The target is a DUF1844 domain-containing protein from Actinomycetota.

Target sequence: MDPKDIDLKAAFGADSPDSGTPDGPDPAEDIDPAQAEAMAQELSEARARLLEAPVADVVVNHAIGLYELAAIHLTASEPDFDQTRLAVDALKALVENLPGRLGEGEEMLGQALSSLQIAFVQRLAEVDGT

Starting minibinder: MSVEELIEKMFEEVDEDTAEFFKRFYKKYGSRTVAYFFLVYLIINGSSSPSSKRAERLLEELMKELAQ

A model of the two together, with the target as the first chain:
């Protein structure tokens, strides 16, 4: 598709689509105007919800998800140390590259990361020593 | 037993400083996060003490409740 056939300015630089669109076919679209408006509203509401929380808190919540993934794979009856290491390495990268930027979550995530690293070594030794 | 009751009983099985640390996370991030913190804690402190065994049994019950 030739980029000239797409009005990128209207797609990315304009406000939400105007519901008062002039009478005339738009051959690029088969979407009911009411459905398009509902989709735009859902997107706007989702965007507003994300803007209500500080980004640092959102990042901390995602990092907690990485911690949980590591813990799940480490504590399974048959541990998956490769998957655990990937999740631990992801958490480590996140925490170590954002010093002073995660607020109250920074101390918690640092301690959680340290505990995971200790538990990883101990769990690995436990499996080897059986 | 409810998730909240299980977590409160598990706080009784660790030292006071550890319990205070976990309580801050519980208030902000919820029971699933704290359950995984306890799981990792038990690996690190893998003691056969009566307190550790009680905490392990409570955690097993909690994980069953959270798996639903």
């Amino acid at each position: 598709m030739d980029p000239k056939d797409i009005d990128l300015k209207a797609a990315f630089g304009a406000d939400s689509p105007d519901s008062g669109t002039p009478d005339g076919p738009d051959p690029a679209e088969d979407i009911d105007p009411a459905q398009a408006e509902a989709m735009a509203q859902e997107l706007s509401e989702a965007r507003a919800r994300l803007l209500e929380a500080p980004v640092a808190d959102v990042v901390v919540n995602h990092a907690i998800g990485l911690y949980e993934l590591a813990a799940i794979h480490l504590t399974a009856s048959e541990p998956d140390f490769d998957q655990t290491r990937l999740a631990v390495d992801a958490l480590k990268a996140l925490v170590e590259n954002l010093p002073g930027r995660l607020g109250e979550g920074e101390e918690m995530l640092g301690q959680a990361l340290s505990s995971l690293q200790i538990a990883f070594v101990q769990r690995l030794a436990e499996v080897d020593g059986t | 037993m409810s998730v909240e009751e299980l977590i409160e009983k598990m706080f009784e099985e660790v030292d006071e400083d550890t319990a205070e640390f976990f309580k801050r996370f519980y208030k902000k991030y919820g029971s699933r996060t704290v359950a995984y913190f306890f799981l990792v804690y038990l690996i690190i402190n893998g003691s056969s003490s009566p307190s550790s065994k009680r905490a392990e049994r409570l955690l097993e019950e909690l994980m069953k409740e959270l798996a639903q």

All structures and binding effects described here are predicted by computation, not measured in a laboratory.

## Candidate 1

What do F37K and V40Y, in the starting binder's third helix, do to binding?

Result: Predicted affinity is lower, and no reliable pose emerges. F37 originally packs against target Y67, M108 and A112, and V40 against Y67, S115 and L116. A charge and a bulky ring may fit this largely nonpolar surface poorly.

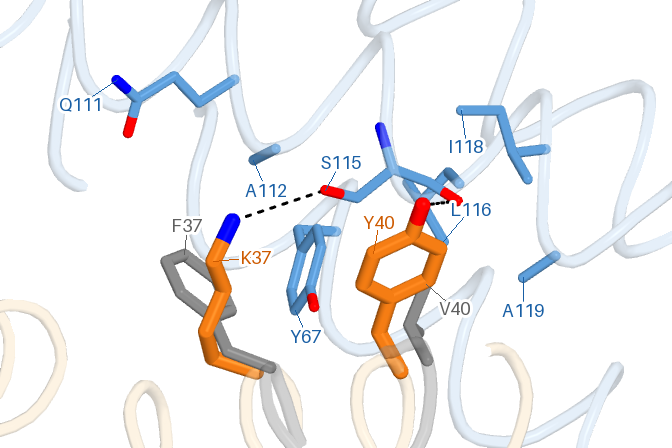
F37K and V40Y near target Y67, A112 and S115, with old side chains gray, new ones orange and target residues blue. Dashes in these pictures mark polar contacts in a single prediction; the text follows the consensus of the predictions, so the two can differ.

## Candidate 2

How does the starting design, still the incumbent, respond to F25M and Y36E?

Result: The modelled interaction gets weaker, leaving the pose uncertain. F25, in the binder's second helix, normally touches target M108, while Y36 covers Y67, E68, A71 and I72. Glutamate might repel target E68, though either change could be responsible.

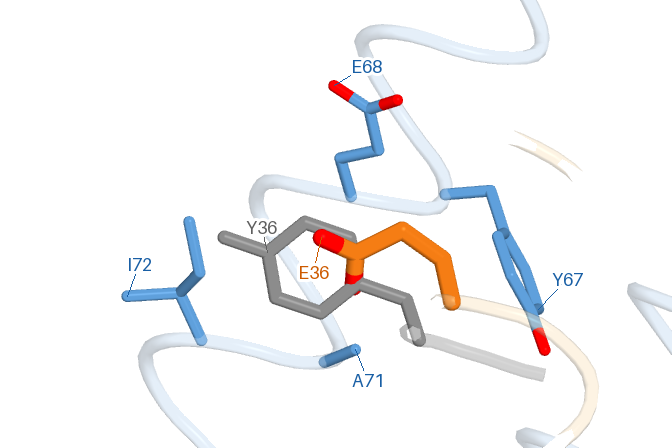
Y36E beside target Y67, E68, A71 and I72.

## Candidate 3

What happens with F37M and L39E?

Result: Predicted affinity is far higher, and this candidate becomes the incumbent. M37 keeps only target Y67 of the ring's former partners, while E39 retains the packing on target T75 and adds a hydrogen bond. Binder R24, F25 and I43 gain target M108, I64 and R123, respectively, though Y29 and R32 lose some packing. The new bond and a resettled interface may both help.

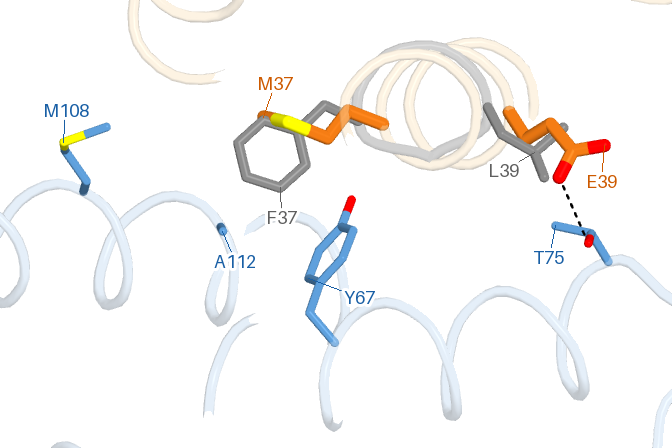
F37M and L39E with target Y67, T75, M108 and A112.

## Candidate 4

How do K28L and Y29I, in the second helix, compare with the new incumbent?

Result: They make the modelled interaction weaker. L28 trades a salt bridge with target E104 for packing on M108, and I29 reaches target M108 as well as I64. Binder R32 gains a salt bridge, but R24 and F25 lose contacts. Losing the ring at 29 may outweigh the gains.

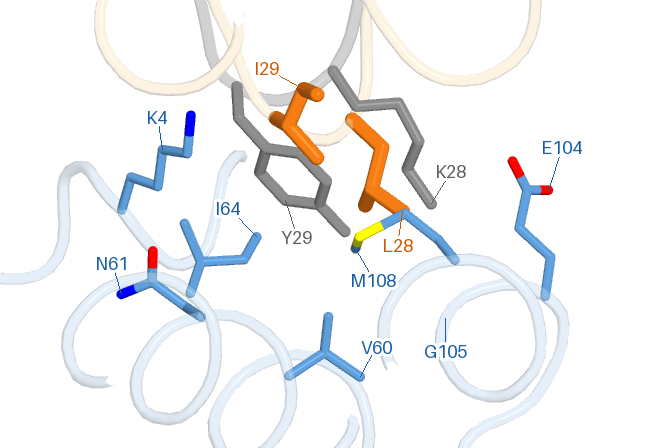
K28L and Y29I near target I64, E104 and M108.

## Candidate 5

What follows from R24M with Y36F?

Result: Predicted affinity is lower. R24 forms salt bridges with target E104 and E107 and leans on M108, whereas methionine finds no lasting partner. F36 keeps tyrosine's packing on target E68, A71 and I72. That points tentatively to position 24, at least in this incumbent.

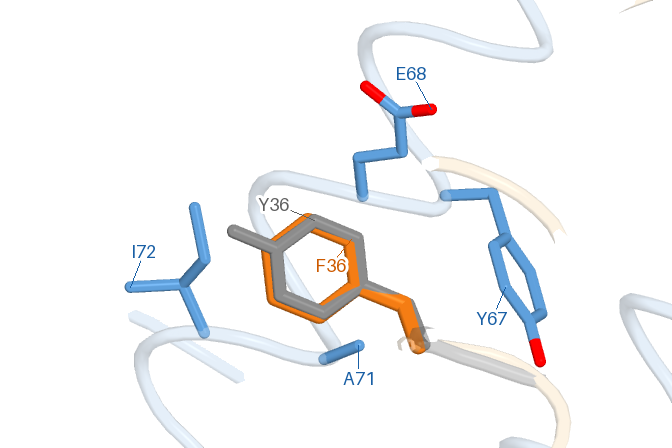
Y36F against target E68, A71 and I72.

## Candidate 6

Where do F21W and M37I leave the binder?

Result: The modelled interaction gets much weaker. W21 adds a hydrogen bond to target Q111 but loses M108, and I37 touches target Y67 as methionine does. The contacts hardly explain so large a drop, though a bigger ring or a branched side chain may fit awkwardly.

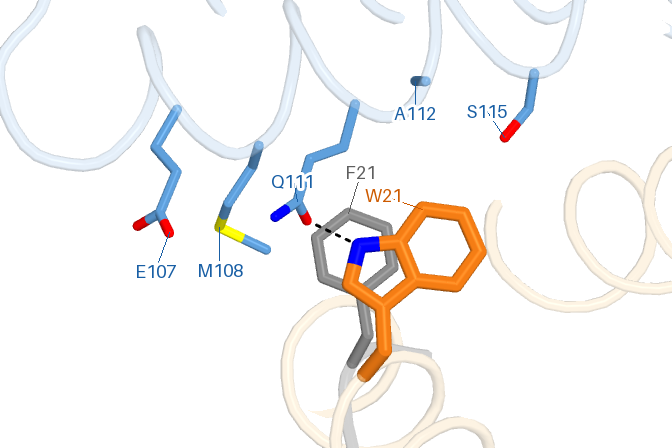
F21W near target M108 and Q111.

## Candidate 7

What is the effect of F21M and F25R?

Result: This pair has lower predicted affinity. M21 no longer holds target M108 or Q111. R25 keeps target M108 and hydrogen-bonds to Q111 but gives up I64, while binder R24 loses target E107 and M108. Arginine is probably a poor substitute for a ring on this hydrophobic patch.

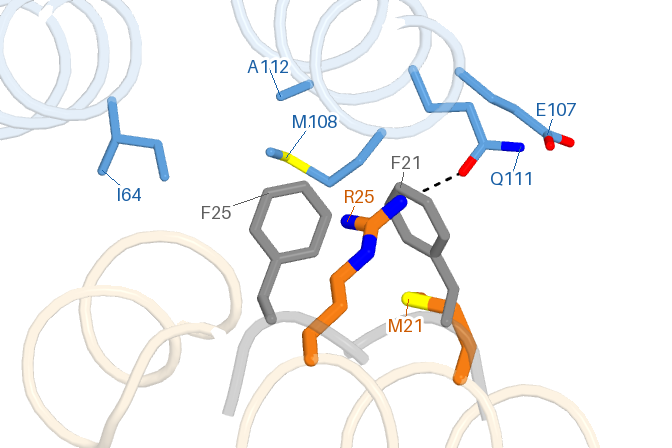
F21M and F25R near target I64, M108 and Q111.

## Candidate 8

How does the incumbent take M37S and E39Q?

Result: Predicted affinity is far lower. S37 replaces packing on target Y67 with a hydrogen bond, and Q39 preserves both the packing and the hydrogen bond at target T75. Tiny serine may leave a gap, although the lost charge at 39 could also matter.

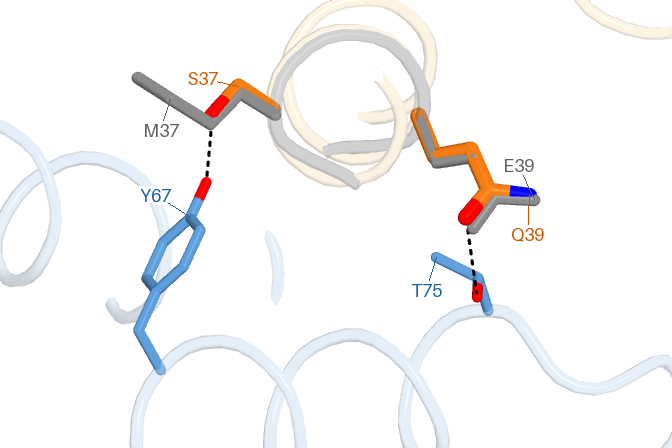
M37S and E39Q with target Y67 and T75.

## Candidate 9

What do I43H and I44L do, farther along the third helix?

Result: The modelled interaction becomes much weaker. H43 keeps target R123 but exchanges L74 and A119 for T75, while L44 still packs on target S115, I118 and A119. Both gain hydrogen bonds to target Q122 involving the backbone, which apparently cannot replace the fit of the isoleucines.

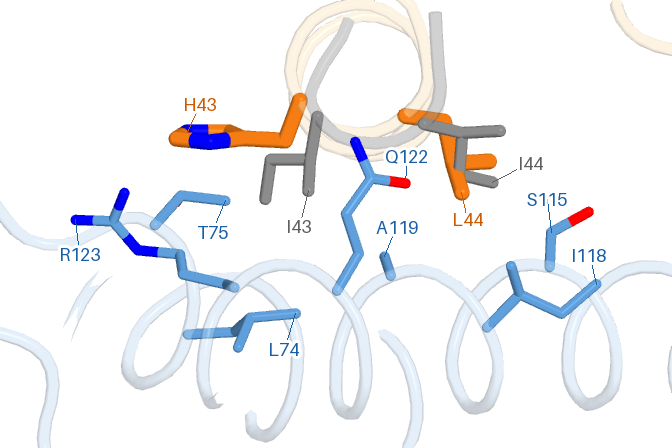
I43H and I44L among target L74, I118, A119 and Q122.

## Candidate 10

How does a candidate with F21I and Y29F fare?

Result: The modelled interaction gets stronger, making this the incumbent. I21 only grazes target Q111 and leaves M108, but F29 spans target V60, I64 and M108, where tyrosine reaches just I64. Binder F25 and K28 gain packing and R32 forms a salt bridge with target E68, though V40 loses target L116. Dropping the hydroxyl plausibly suits this oily patch, but neither change is tested alone.

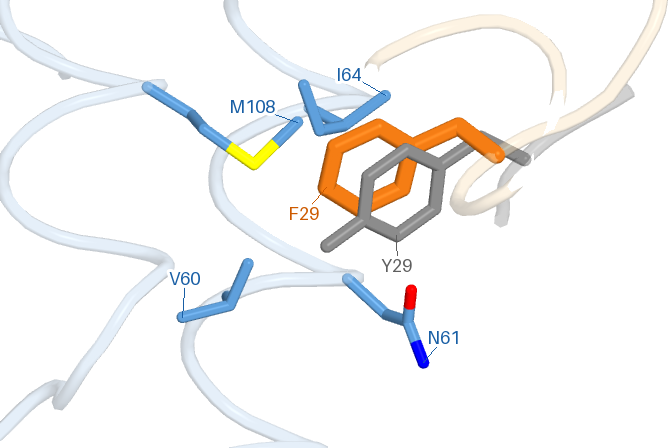
Y29F against target V60, I64 and M108.

## Candidate 11

What happens when this incumbent receives R24M and R32E?

Result: Predicted affinity is lower. The arginines' salt bridges to target E104 and E68 both disappear, with M24 merely brushing target M108 and E32 scarcely reaching E68. Reversing the charge beside target E68 is a likely cost.

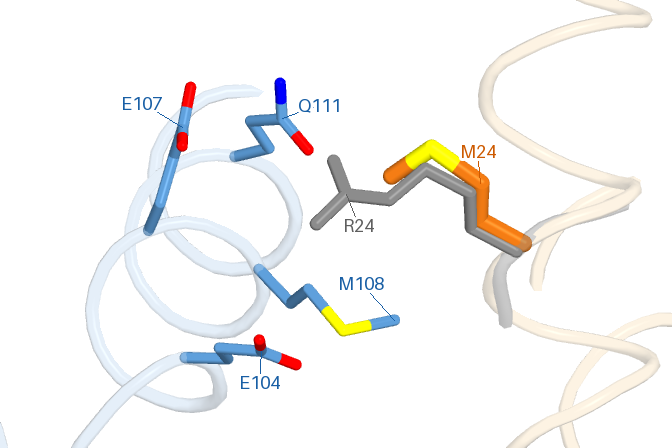
R24M near target E104, E107 and M108.

## Candidate 12

What about R24A with K28Q?

Result: Predicted affinity is about the same, so the incumbent stays. A24 loses the salt bridge to target E104 and most contact with M108, while Q28 packs on M108 as lysine does. Neither positive charge seems essential here, which casts more suspicion on R32E in the previous candidate.

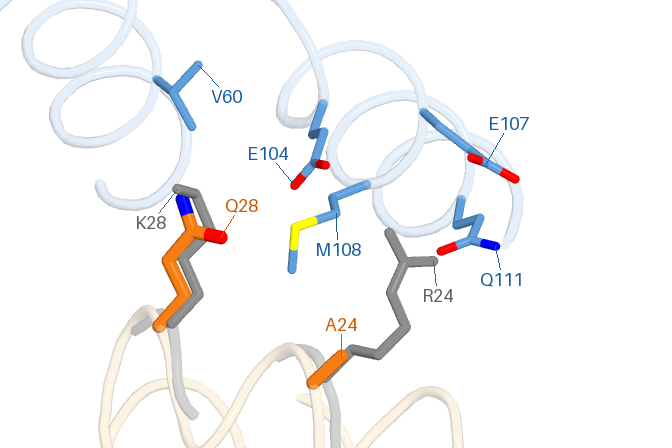
R24A and K28Q near target E104 and M108.

## Candidate 13

How do I21V and F29L affect the interface?

Result: The modelled interaction is much weaker. V21, like isoleucine, hardly meets target Q111, but L29 keeps only target I64, losing V60 and M108. Binder K28 takes over target E104 from R24, and T33 loses its backbone hydrogen bond to target E68. Leucine probably lacks the ring's breadth.

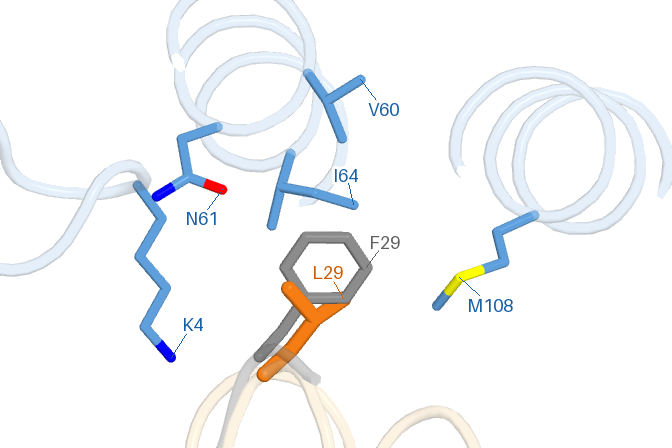
F29L near target V60, I64 and M108.

## Candidate 14

What comes of R24S and Y36H?

Result: The modelled interaction is essentially unchanged, and neither change is kept. S24 gives up the salt bridge to target E104 and most packing on M108. H36 covers target E68, A71 and I72 just as tyrosine does, suggesting that another flat ring can serve.

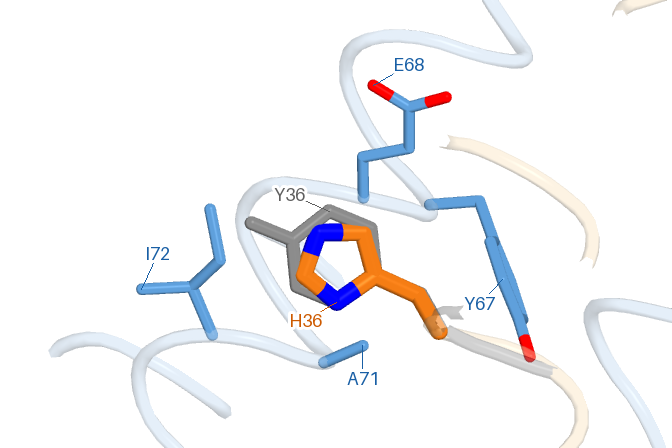
Y36H against target E68, A71 and I72.

## Candidate 15

How does the binder fare with F25V and I44V?

Result: Its predicted affinity is far lower. V25 retains target M108 but loses I64 and A112, and V44 keeps target I118 and A119 but loses S115. Binder R24 and K28 also come away from target M108. The shorter side chains likely leave the interface underfilled.

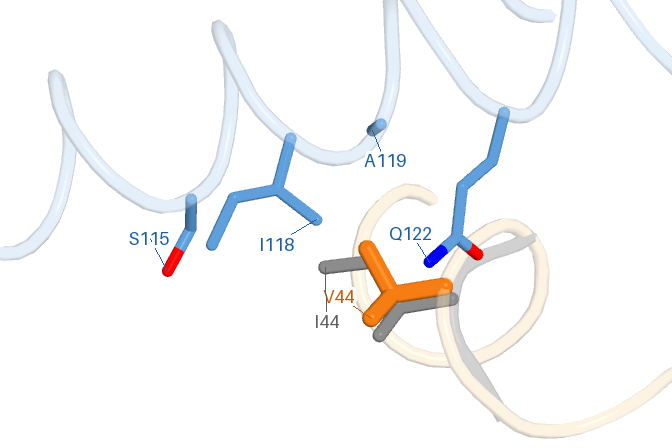
I44V near target S115, I118 and A119.

## Candidate 16

What is the outcome of M37Y and I43R?

Result: The modelled interaction gets far weaker, with no dependable pose. In the incumbent, M37 rests on target Y67, and I43 sits among target L74, T75, A119, Q122 and R123. Tyrosine may crowd its site, and arginine may repel target R123, but both explanations are conjecture.

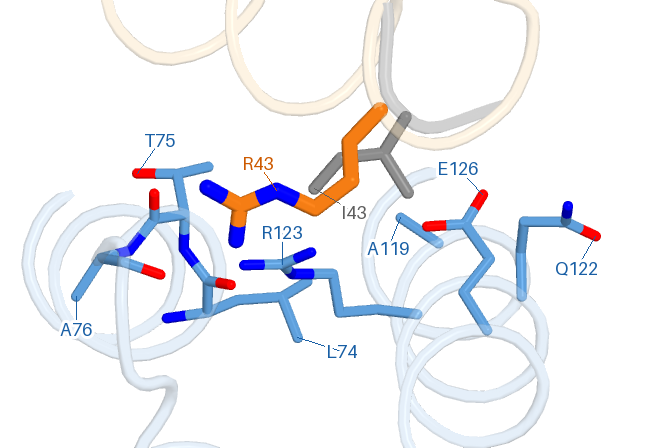
I43R laid onto the incumbent's pose, near target L74, A119 and R123.

## Candidate 17

What do K28R and Y36F do together?

Result: Predicted affinity holds about level, and the incumbent remains. R28 keeps target M108 and adds a hydrogen bond to N61, while binder R24 loses its bridge to target E104. F36 preserves the packing on target E68, A71 and I72, so tyrosine's hydroxyl appears dispensable.

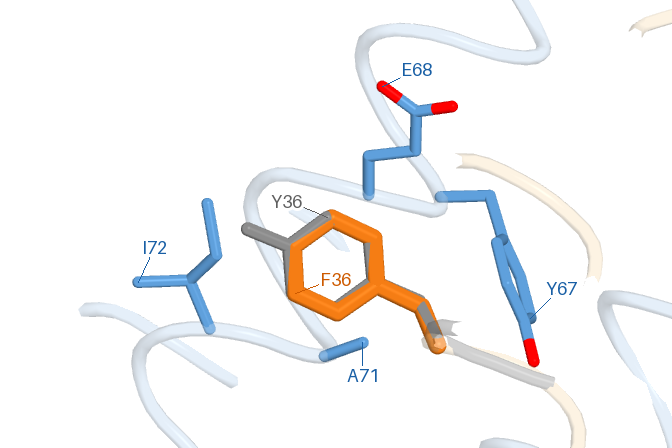
Y36F beside target Y67, E68, A71 and I72.

## Candidate 18

How do F29Q and R32M compare with the incumbent?

Result: Predicted affinity is much lower. Q29 holds target I64 but not V60 or M108, and M32 cannot form the salt bridge with target E68. Binder R24, F25 and T33 also lose contacts. Reduced hydrophobic cover and the missing charge probably both contribute.

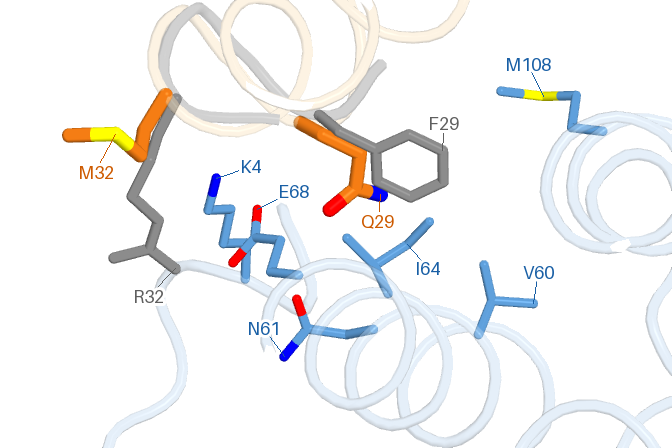
F29Q and R32M near target V60, I64, E68 and M108.

## The final design

Candidate 10 is the best overall, carrying F21I, Y29F, F37M and L39E. Its modelled interface is confident, and its predicted affinity is far higher than the starting design's.

Final sequence: MSVEELIEKMFEEVDEDTAEIFKRFYKKFGSRTVAYMFEVYLIINGSSSPSSKRAERLLEELMKELAQ

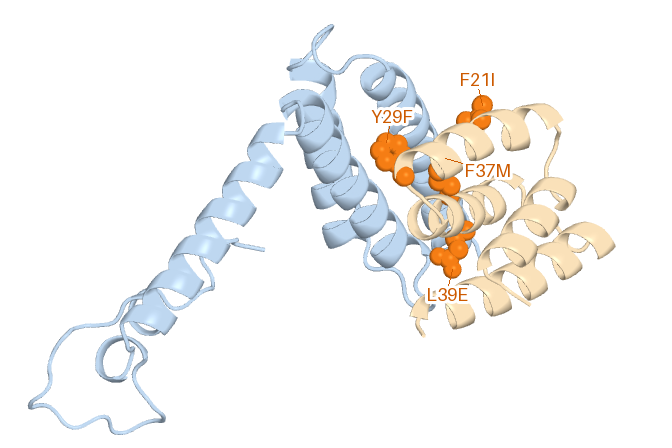
The final complex, with the target pale blue, the binder pale orange and side chains that differ from the start as orange spheres.

Most changes come in pairs, so individual preferences are inferences. The predictions favor phenylalanines at binder positions 25 and 29, covering target V60, I64, M108 and A112. They favor methionine at 37 against target Y67, a compact valine at 40, and isoleucines at 43 and 44 around target A119. Position 36 accepts several flat rings over target A71 and I72.

The favored polar contacts are binder R32 and T33 with target E68, and binder E39 with target T75. Positions 24 and 28 tolerate some substitutions, though both candidates with methionine at 24 have lower predicted affinity.

The predictions argue against smaller or polar replacements at 25 and 29, acidic side chains facing target E68, charges at 37 or 43, and trading hydrophobic packing for extra hydrogen bonds.